The target is the GST N-terminal domain of human glutathione S-transferase omega-1.

Target sequence: GSIRIYSMRFCPFAERTRLVLKAKGIRHEVININLKNKPEWFFKKNPFGLVPVLENSQGQLIYESAITCEYLDEAYPGKK

Starting antibody Fv, numbered sequentially along each chain: VH: QITLKESGPTLVKPTQTLTLTCTVSGFSHTYYLDHWIRQPPGKALEWLGVISWNDVKVYNAAFMSRLTITKDNSKNQVVLTMNNMDPVDTATYYCARQRGRKTATEYWGQGTLVTVSS VL: DIQMTQSPSSLSASVGDRVTITCKASQDIMFLLAWYQQKPGKAPKLLIYDADTRHTGVPDRFSGSGYGTDFTFTISSLQPEDIATYFCQQAATPPRTFGQGTKLEIK

The two are predicted to dock like this:
Amino acid sequence: GSIRIYSMRFCPFAERTRLVLKAKGIRHEVININLKNKPEWFFKKNPFGLVPVLENSQGQLIYESAITCEYLDEAYPGKK
Amino acid sequence: QITLKESGPTLVKPTQTLTLTCTVSGFSHTYYLDHWIRQPPGKALEWLGVISWNDVKVYNAAFMSRLTITKDNSKNQVVLTMNNMDPVDTATYYCARQRGRKTATEYWGQGTLVTVSS
Amino acid sequence: DIQMTQSPSSLSASVGDRVTITCKASQDIMFLLAWYQQKPGKAPKLLIYDADTRHTGVPDRFSGSGYGTDFTFTISSLQPEDIATYFCQQAATPPRTFGQGTKLEIK
């Protein structure tokens, strides 16, 4: 299944997760969020209103950059 | 007009469990976060944890083993439970509410003094 | 945890003076920084969020700036009612740590 990451350009926390997605070769879609003017719908994806957020193909949402990296290691083993 | 009010003040003996209730009124936004924050006498504020409108919780790792935050939506209450209290936990405890759009706590209760002593 | 270090710890200034307080984060927090005012015996009051945005009802003399790790809070013309302790807080990652505070007094 595909992965969706809610991100922001130049955000170091979101960049960490994006780099892991690239290093593991995981196909994904990037949705950029303006943290200065967050859209209302974003709070349904992360009640804390922060990035990164991963959304897997089952609709599960994972918050916090370190937790998203752990999720990717567990869900996509075999690549560094 | 939103108001937040912590229960108390409370005297607790060492090793006992603290329970504080924050009652919220006058708030009508859908997306909010409720924080618990404490301030030992003469010291800096310490962030304890947060619970979202939809029951997602995050705790400060330093307190995580003995801290629980829950909500009672029927009573508009947020509850802090902290086990195994020690005299160093003596502080003023605040509940505070953040609207989801702001990345800061804009509404604060008046605070409640918790004293831990024999 | 991200440490927030404020400078100075205390200061005295005269009415009408320009007052500057700095806050340094141990890691890049972008603009996710708030400033609070706390008067004795009272809860903190939000002044500035997102580093530079004044909260509703906060007088124009209060301003903030910064991005990344270095942040500045300024009172452009100190008033008698501004006697308080001022705190920064990062909101980028839990725990949402506070600075140790800056106690401001009037000469």

All structures and binding changes here are computed predictions, not measurements.

## Mutant 1

Problem: Would the light-chain Ala92→Leu mutant outcompete the starting design for the target?

Solution: Plausibly not; they are predicted to be evenly matched. Alanine at this CDR-L3 position already rests against target Phe13, and leucine does the same. The larger side chain finds no new partner, and Ala92 stays.

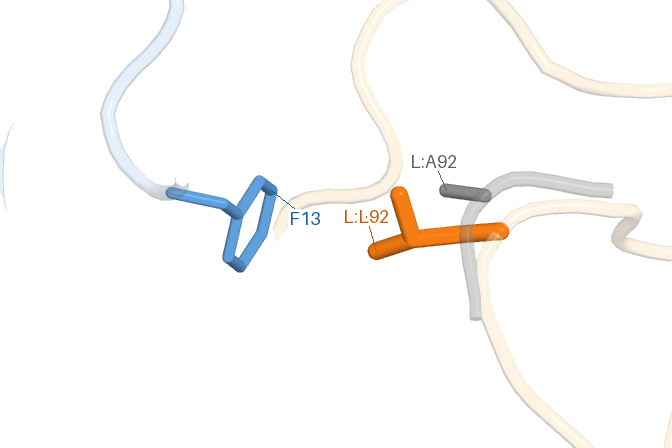
Light-chain Ala92→Leu beside target Phe13, with the old side chain gray, the new one orange and the target blue. Each close-up shows one of several predicted models, with close polar atoms joined by dashes; the discussion ignores those that don't recur across predictions.

## Mutant 2

Problem: Relative to the starting design, would heavy-chain Ser52→Ala/Val56→Ala be expected to raise or lower binding?

Solution: Raise it, the prediction says, and this becomes the best design so far. In CDR-H2, position 52 keeps target Pro47 and adds Phe48, while position 56 keeps Phe48 but gives up Pro47. Heavy-chain Trp53 now reaches that proline. Small nonpolar side chains may let the loop settle against this hydrophobic patch, though neither replacement can be credited alone.

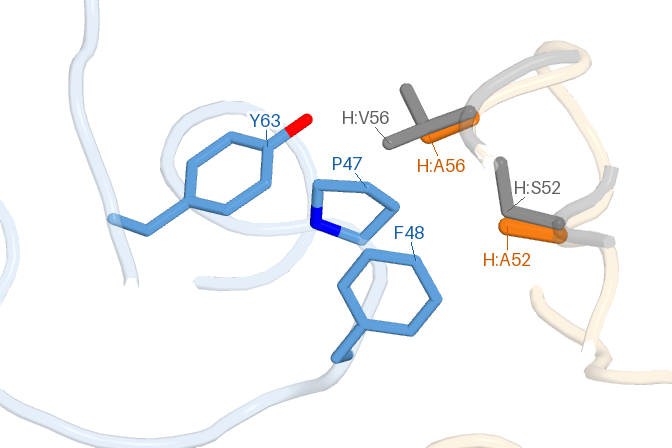
Heavy-chain Ser52→Ala/Val56→Ala with target Pro47, Phe48 and Tyr63.

## Mutant 3

Problem: Should heavy-chain Arg101→Phe be carried forward?

Solution: It is optional; predicted binding is about the same, and arginine stays. In CDR-H3, arginine hydrogen-bonds to the backbone of target Lys38 and lies against Phe43. Phenylalanine cannot make that bond but covers target Lys38, Pro39, Glu40 and Phe43. The wider packing may only offset the lost bond and some lost CDR-H2 contact.

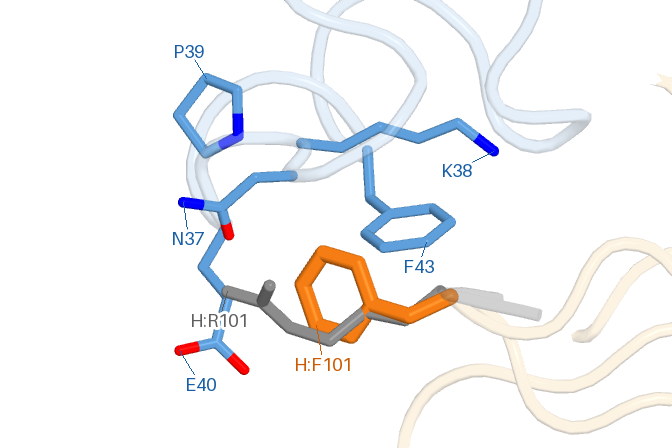
Heavy-chain Arg101→Phe with target Lys38, Pro39, Glu40 and Phe43.

## Mutant 4

Problem: Does heavy-chain Arg101→Phe/light-chain Met30→Ala damage binding to the target?

Solution: It doesn't; modelled binding is stable. Phe101 only grazes target Lys38 and Phe43 here, and Ala30 in CDR-L1 trades methionine's packing against target Cys11 and Pro12 for faint contact. New light-chain interactions may compensate, including Leu32 against target Leu35 and a hydrogen bond from Tyr67 to the target Phe10 backbone. Neither replacement is kept.

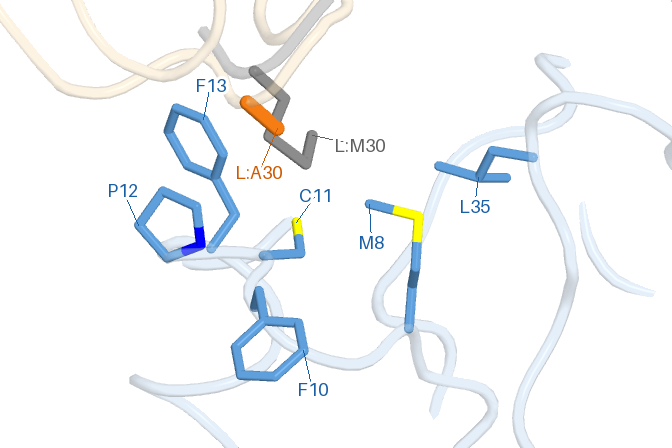
Light-chain Met30→Ala with target Met8, Phe10, Cys11 and Pro12.

## Mutant 5

Problem: Does light-chain Arg96→Ile give better affinity than the best design so far has?

Solution: No, predicted affinity is about equal. This CDR-L3 arginine merely brushes target Phe48 and Leu50, and isoleucine makes no lasting contact. The charged side chain seems to contribute little, and it is left in place.

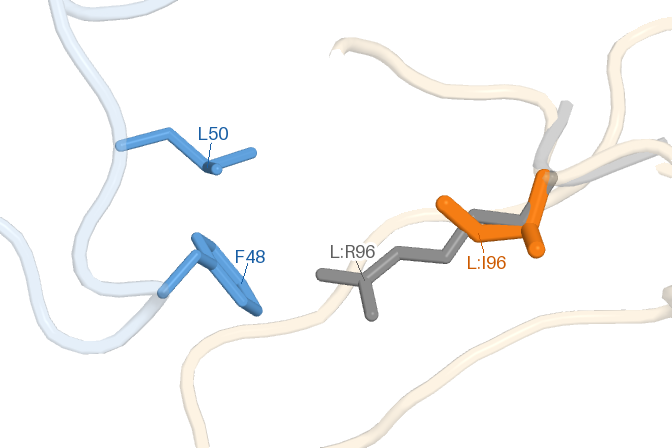
Light-chain Arg96→Ile with target Phe48 and Leu50.

## Mutant 6

Problem: What is heavy-chain Val58→Glu/Arg101→Phe likely to do to binding?

Solution: Little or nothing, by the prediction. Glutamate in CDR-H2 lies against target Phe48 as valine does, presumably using the hydrocarbon part of its side chain. Phe101 meets target Glu40 and Phe43 but forfeits arginine's hydrogen bond to the Lys38 backbone. The exchange looks even, and the pair is set aside.

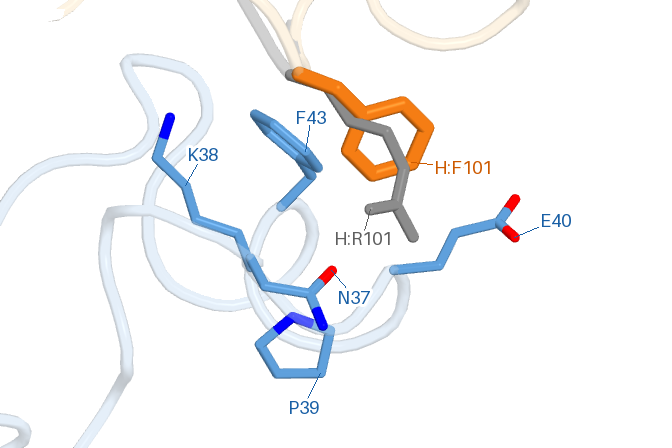
Heavy-chain Arg101→Phe near target Lys38, Glu40 and Phe43.

## Mutant 7

Problem: Would heavy-chain Trp53→Phe/Arg101→Leu outcompete the best design so far?

Solution: Plausibly not; the two are modelled as evenly matched. The smaller ring at 53 still touches target Pro47, and leucine retains target Phe43 while losing the bond to the Lys38 backbone. Both positions appear to tolerate other hydrophobic shapes, but neither replacement is adopted.

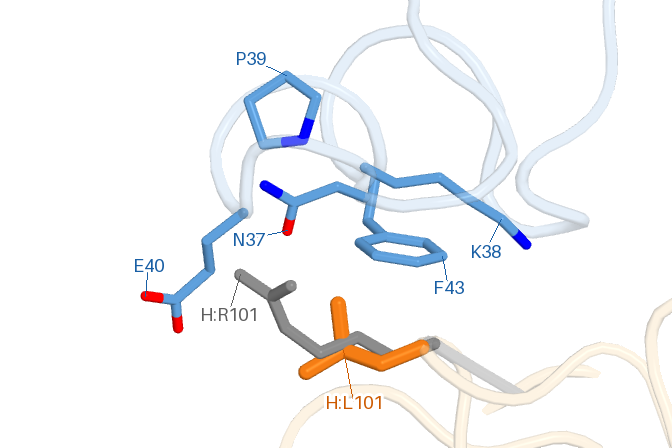
Heavy-chain Arg101→Leu with target Lys38, Glu40 and Phe43.

## Mutant 8

Problem: Would heavy-chain Trp53→Met/Ala56→Trp raise or lower binding relative to the best design so far?

Solution: It is expected to lower it, and the pair is dropped. Beforehand, Trp53 touches target Pro47 and Ala56 touches Phe48. The mutant cannot be placed reliably on the target, so its contacts offer no explanation. Tryptophan may crowd the space that alanine occupies, but Met53 could also be responsible.

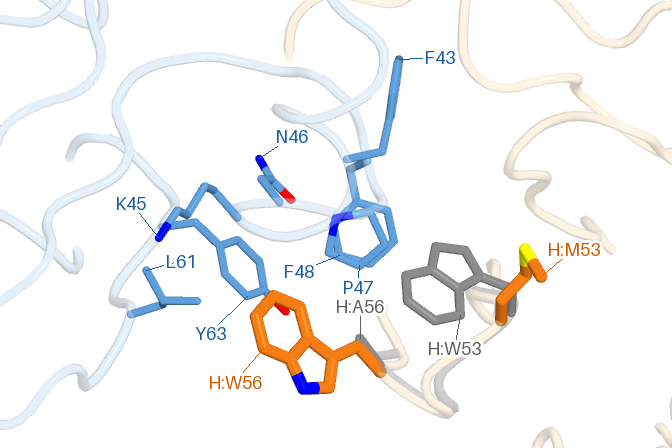
Heavy-chain Trp53→Met/Ala56→Trp with target Phe43, Pro47, Phe48 and Tyr63.

## Mutant 9

Problem: Should heavy-chain Val58→Glu/Arg101→Phe/Thr103→Asn be carried forward?

Solution: Yes; it boosts predicted binding, and all three replacements enter the best design so far. Thr103 in CDR-H3 only skims target Lys38 and Leu50, whereas asparagine hydrogen-bonds to Lys38 and to the backbone of Leu35. Glu58 stays on target Phe48, and Phe101 covers Lys38, Glu40 and Phe43.

Mutant 6 has the other two replacements without a gain, so Asn103 appears to make the difference in this setting. Its amide extends farther than threonine's hydroxyl and has separate donor and acceptor groups. The gain comes even though target Lys36 loses its salt bridge with light-chain Asp52 and its hydrogen bond with the light-chain Asp50 backbone.

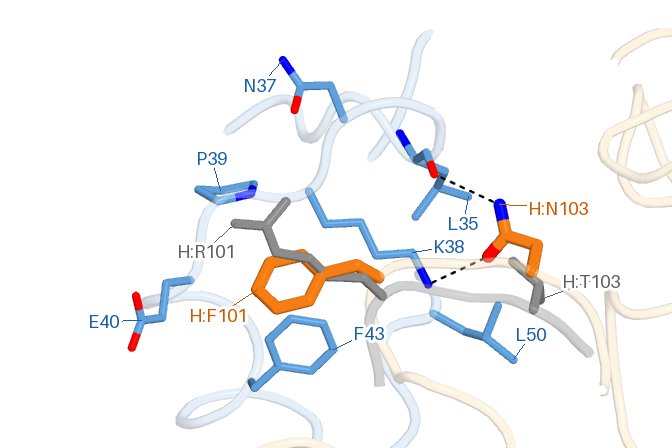
Heavy-chain Arg101→Phe/Thr103→Asn with target Leu35, Lys38, Glu40 and Phe43.

## Mutant 10

Problem: Does heavy-chain Trp53→Phe/Arg99→Asp damage binding?

Solution: It doesn't; computed binding holds steady. Phe53 keeps target Pro47 and adds Phe43. Position 99 in CDR-H3 has no persistent target contact with either side chain, which may explain why reversing its charge is tolerated. The design stays as it is.

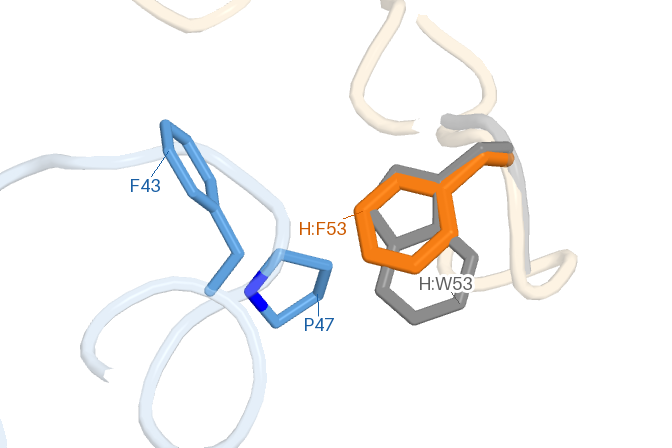
Heavy-chain Trp53→Phe with target Phe43 and Pro47.

## Mutant 11

Problem: Does heavy-chain Ala56→Ser/Phe101→Arg improve affinity over the best design so far?

Solution: No, expected affinity is about equal. Serine, close to alanine in size, preserves contact with target Pro47 and Phe48. Arginine only brushes target Lys38 and Phe43, where phenylalanine packs, but light-chain Asp52 regains its salt bridge with target Lys36. The ring at 101 thus seems dispensable, though neither replacement is kept.

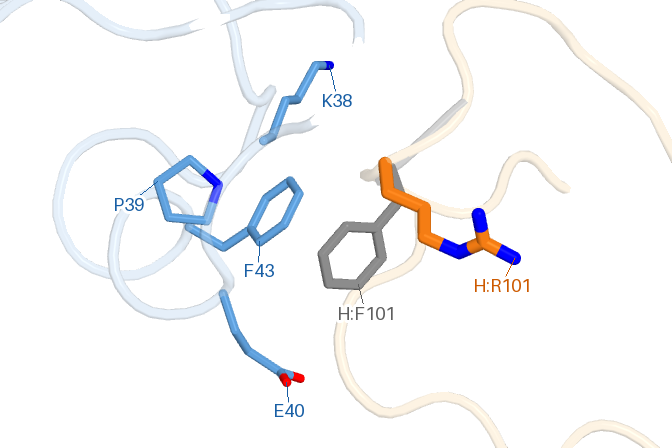
Heavy-chain Phe101→Arg with target Lys38, Glu40 and Phe43.

## Mutant 12

Problem: What is heavy-chain Gly100→Ile likely to do to binding?

Solution: It is predicted to diminish it, so glycine stays. The backbone at this CDR-H3 position still hydrogen-bonds to target Lys38, and isoleucine even adds contact with Phe43. However, neighboring heavy-chain Phe101 loses target Lys38 and Glu40. A bulky, branched residue may disturb a loop shape that glycine permits, costing more than the new contact returns.

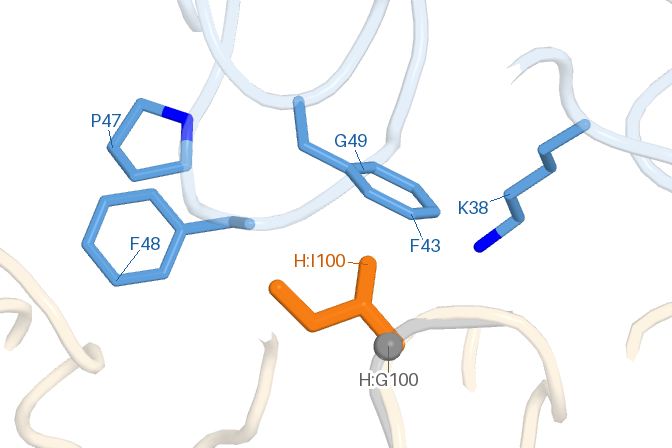
Heavy-chain Gly100→Ile with target Lys38, Phe43, Pro47 and Phe48.

## Mutant 13

Problem: Would heavy-chain Leu33→Ile/Phe101→Met outcompete the best design so far?

Solution: Plausibly not; the prediction puts them level. Isoleucine in CDR-H1 takes over leucine's contact with target Phe48. Methionine lies along target Asn37 and Lys38 instead of Lys38, Glu40 and Phe43, again suggesting that position 101 is accommodating. Both replacements are left out.

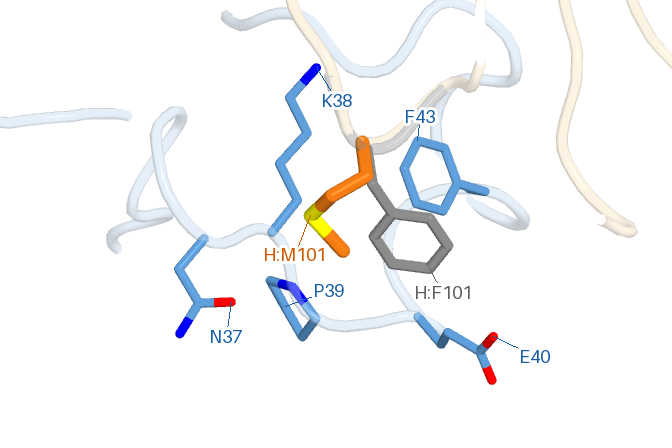
Heavy-chain Phe101→Met with target Asn37, Lys38, Glu40 and Phe43.

## Mutant 14

Problem: Relative to the best design so far, would light-chain Met30→Ile raise or lower binding?

Solution: Neither; binding is expected to stay about the same. Methionine touches target Met8, Cys11 and Pro12, and the shorter isoleucine lets go of Pro12. The remaining hydrophobic contact apparently suffices, but with no gain, methionine stays.

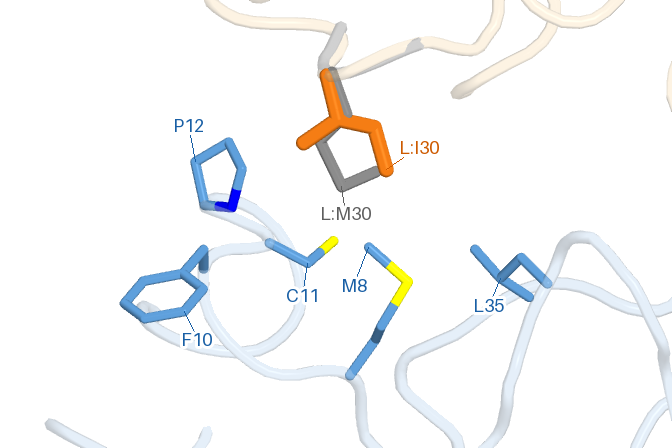
Light-chain Met30→Ile with target Met8, Cys11 and Pro12.

## Mutant 15

Problem: Should light-chain Thr93→Val be carried forward?

Solution: It is optional; modelled binding seems unaffected, and threonine remains. Valine has a similar shape and preserves this CDR-L3 contact with target Phe13, but lacks the hydroxyl to bond with Glu64. That bond may be worth little, or a new one between heavy-chain Tyr31 and target Lys44 may compensate.

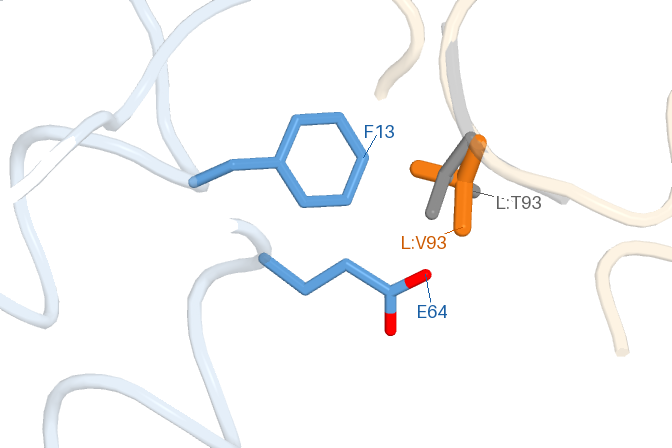
Light-chain Thr93→Val with target Phe13 and Glu64.

## Mutant 16

Problem: Does heavy-chain Trp53→Phe/light-chain Thr93→Ala damage binding?

Solution: It doesn't; predicted binding is stable. Ala93 hardly reaches target Phe13 and Glu64, both engaged by threonine, while Phe53 adds target Phe43 to Pro47. Together with mutant 15, this suggests that the Glu64 hydrogen bond is not essential. The pair is not adopted.

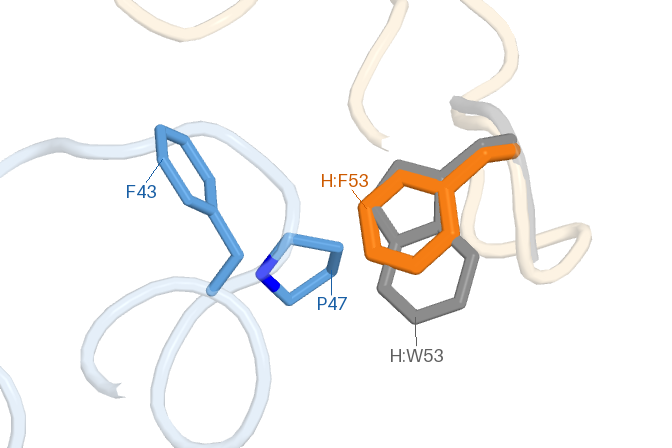
Heavy-chain Trp53→Phe beside target Phe43 and Pro47.

## Mutant 17

Problem: Does light-chain Met30→Phe give better affinity than the best design so far has?

Solution: Yes, predicted affinity is slightly better, and the replacement is kept. Phenylalanine retains target Met8, Cys11 and Pro12 and adds Phe10. Its broad ring probably covers this hydrophobic stretch more fully. The small gain fits a position that also tolerates isoleucine and, in mutant 4, alanine.

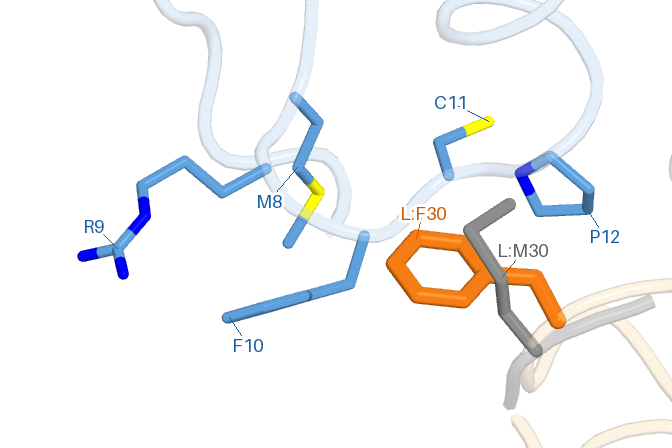
Light-chain Met30→Phe with target Met8, Phe10, Cys11 and Pro12.

## Mutant 18

Problem: What is heavy-chain Ala52→Ile/light-chain Phe31→Lys likely to do to binding?

Solution: It is predicted to diminish it greatly, and the pair is rejected. Beforehand, Ala52 sits against target Phe48, and Phe31 in CDR-L1 against target Met8 and Lys36. No dependable bound arrangement emerges for the mutant, so its contacts are unknown. Isoleucine might crowd CDR-H2, and lysine might both lose aromatic packing and repel target Lys36, but the effects cannot be separated.

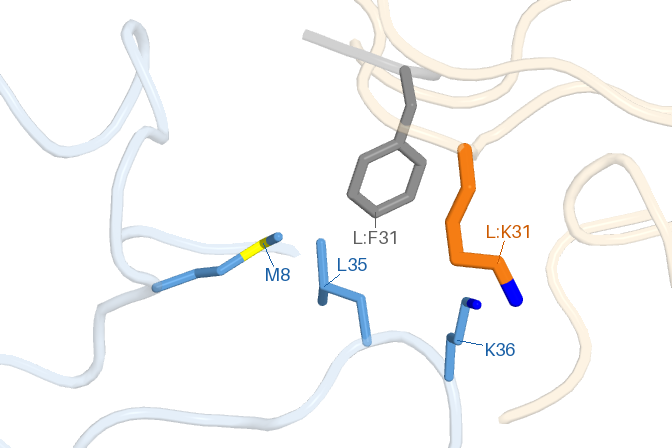
Light-chain Phe31→Lys with target Met8, Leu35 and Lys36.

## Mutant 19

Problem: Would light-chain Phe30→Met/Ala91→Phe outcompete the best design so far?

Solution: No, it is expected to lose, and it is discarded. Met30 gives up target Phe10, while Phe91 in CDR-L3, like alanine, only grazes target Leu50. Contacts also vanish elsewhere, including heavy-chain Ala52 with target Phe48 and light-chain Ile2 with target Phe13. Reverting position 30 should cost only a little, so the bulky ring at 91 may add to the loss by shifting the interface.

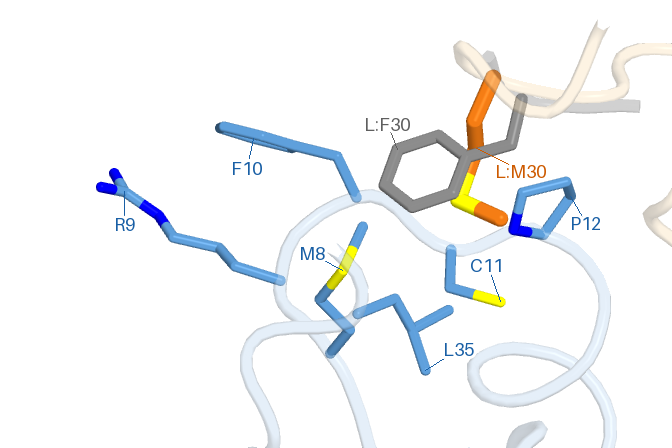
Light-chain Phe30→Met with target Met8, Phe10, Cys11 and Pro12.

## The final design

The overall best is mutant 17, combining heavy-chain Ser52→Ala/Val56→Ala/Val58→Glu/Arg101→Phe/Thr103→Asn with light-chain Met30→Phe. It is predicted to bind far better than the starting design, with moderate confidence in the modelled interface.

Final sequence: VH: QITLKESGPTLVKPTQTLTLTCTVSGFSHTYYLDHWIRQPPGKALEWLGVIAWNDAKEYNAAFMSRLTITKDNSKNQVVLTMNNMDPVDTATYYCARQRGFKNATEYWGQGTLVTVSS VL: DIQMTQSPSSLSASVGDRVTITCKASQDIFFLLAWYQQKPGKAPKLLIYDADTRHTGVPDRFSGSGYGTDFTFTISSLQPEDIATYFCQQAATPPRTFGQGTKLEIK

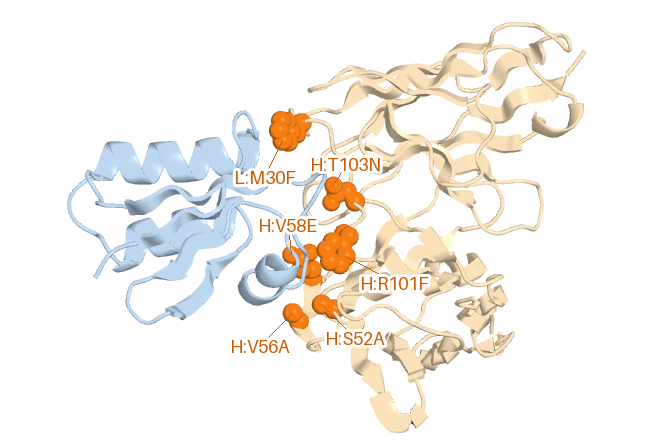
The final complex, with the target pale blue, the binder pale orange and side chains that differ from the start as orange spheres.

## What this target wants

The predictions favor nonpolar contact with two target patches. At target Pro47 and Phe48, they favor small residues at heavy-chain 52 and 56, best seen as the alanine pair, with heavy-chain Leu33, Val50 and Trp53 packing alongside. Across target Met8 to Phe13, light-chain Phe30, Phe31, Ala92 and Thr93 supply much of the contact, with a slight preference for the aromatic ring at 30.

The favored polar residue is heavy-chain Asn103, which hydrogen-bonds to target Lys38 and the Leu35 backbone, with glycine retained at heavy-chain 100. Heavy-chain 58 and 101 and light-chain 92, 93 and 96 accept the alternatives tried, and heavy-chain 53 takes phenylalanine as readily as tryptophan.

The predictions disfavor isoleucine at heavy-chain 100. They also caution against bulk at heavy-chain 52 and 56 or light-chain 91, and against lysine at light-chain 31 near target Lys36, although each of those warnings rests on a paired replacement.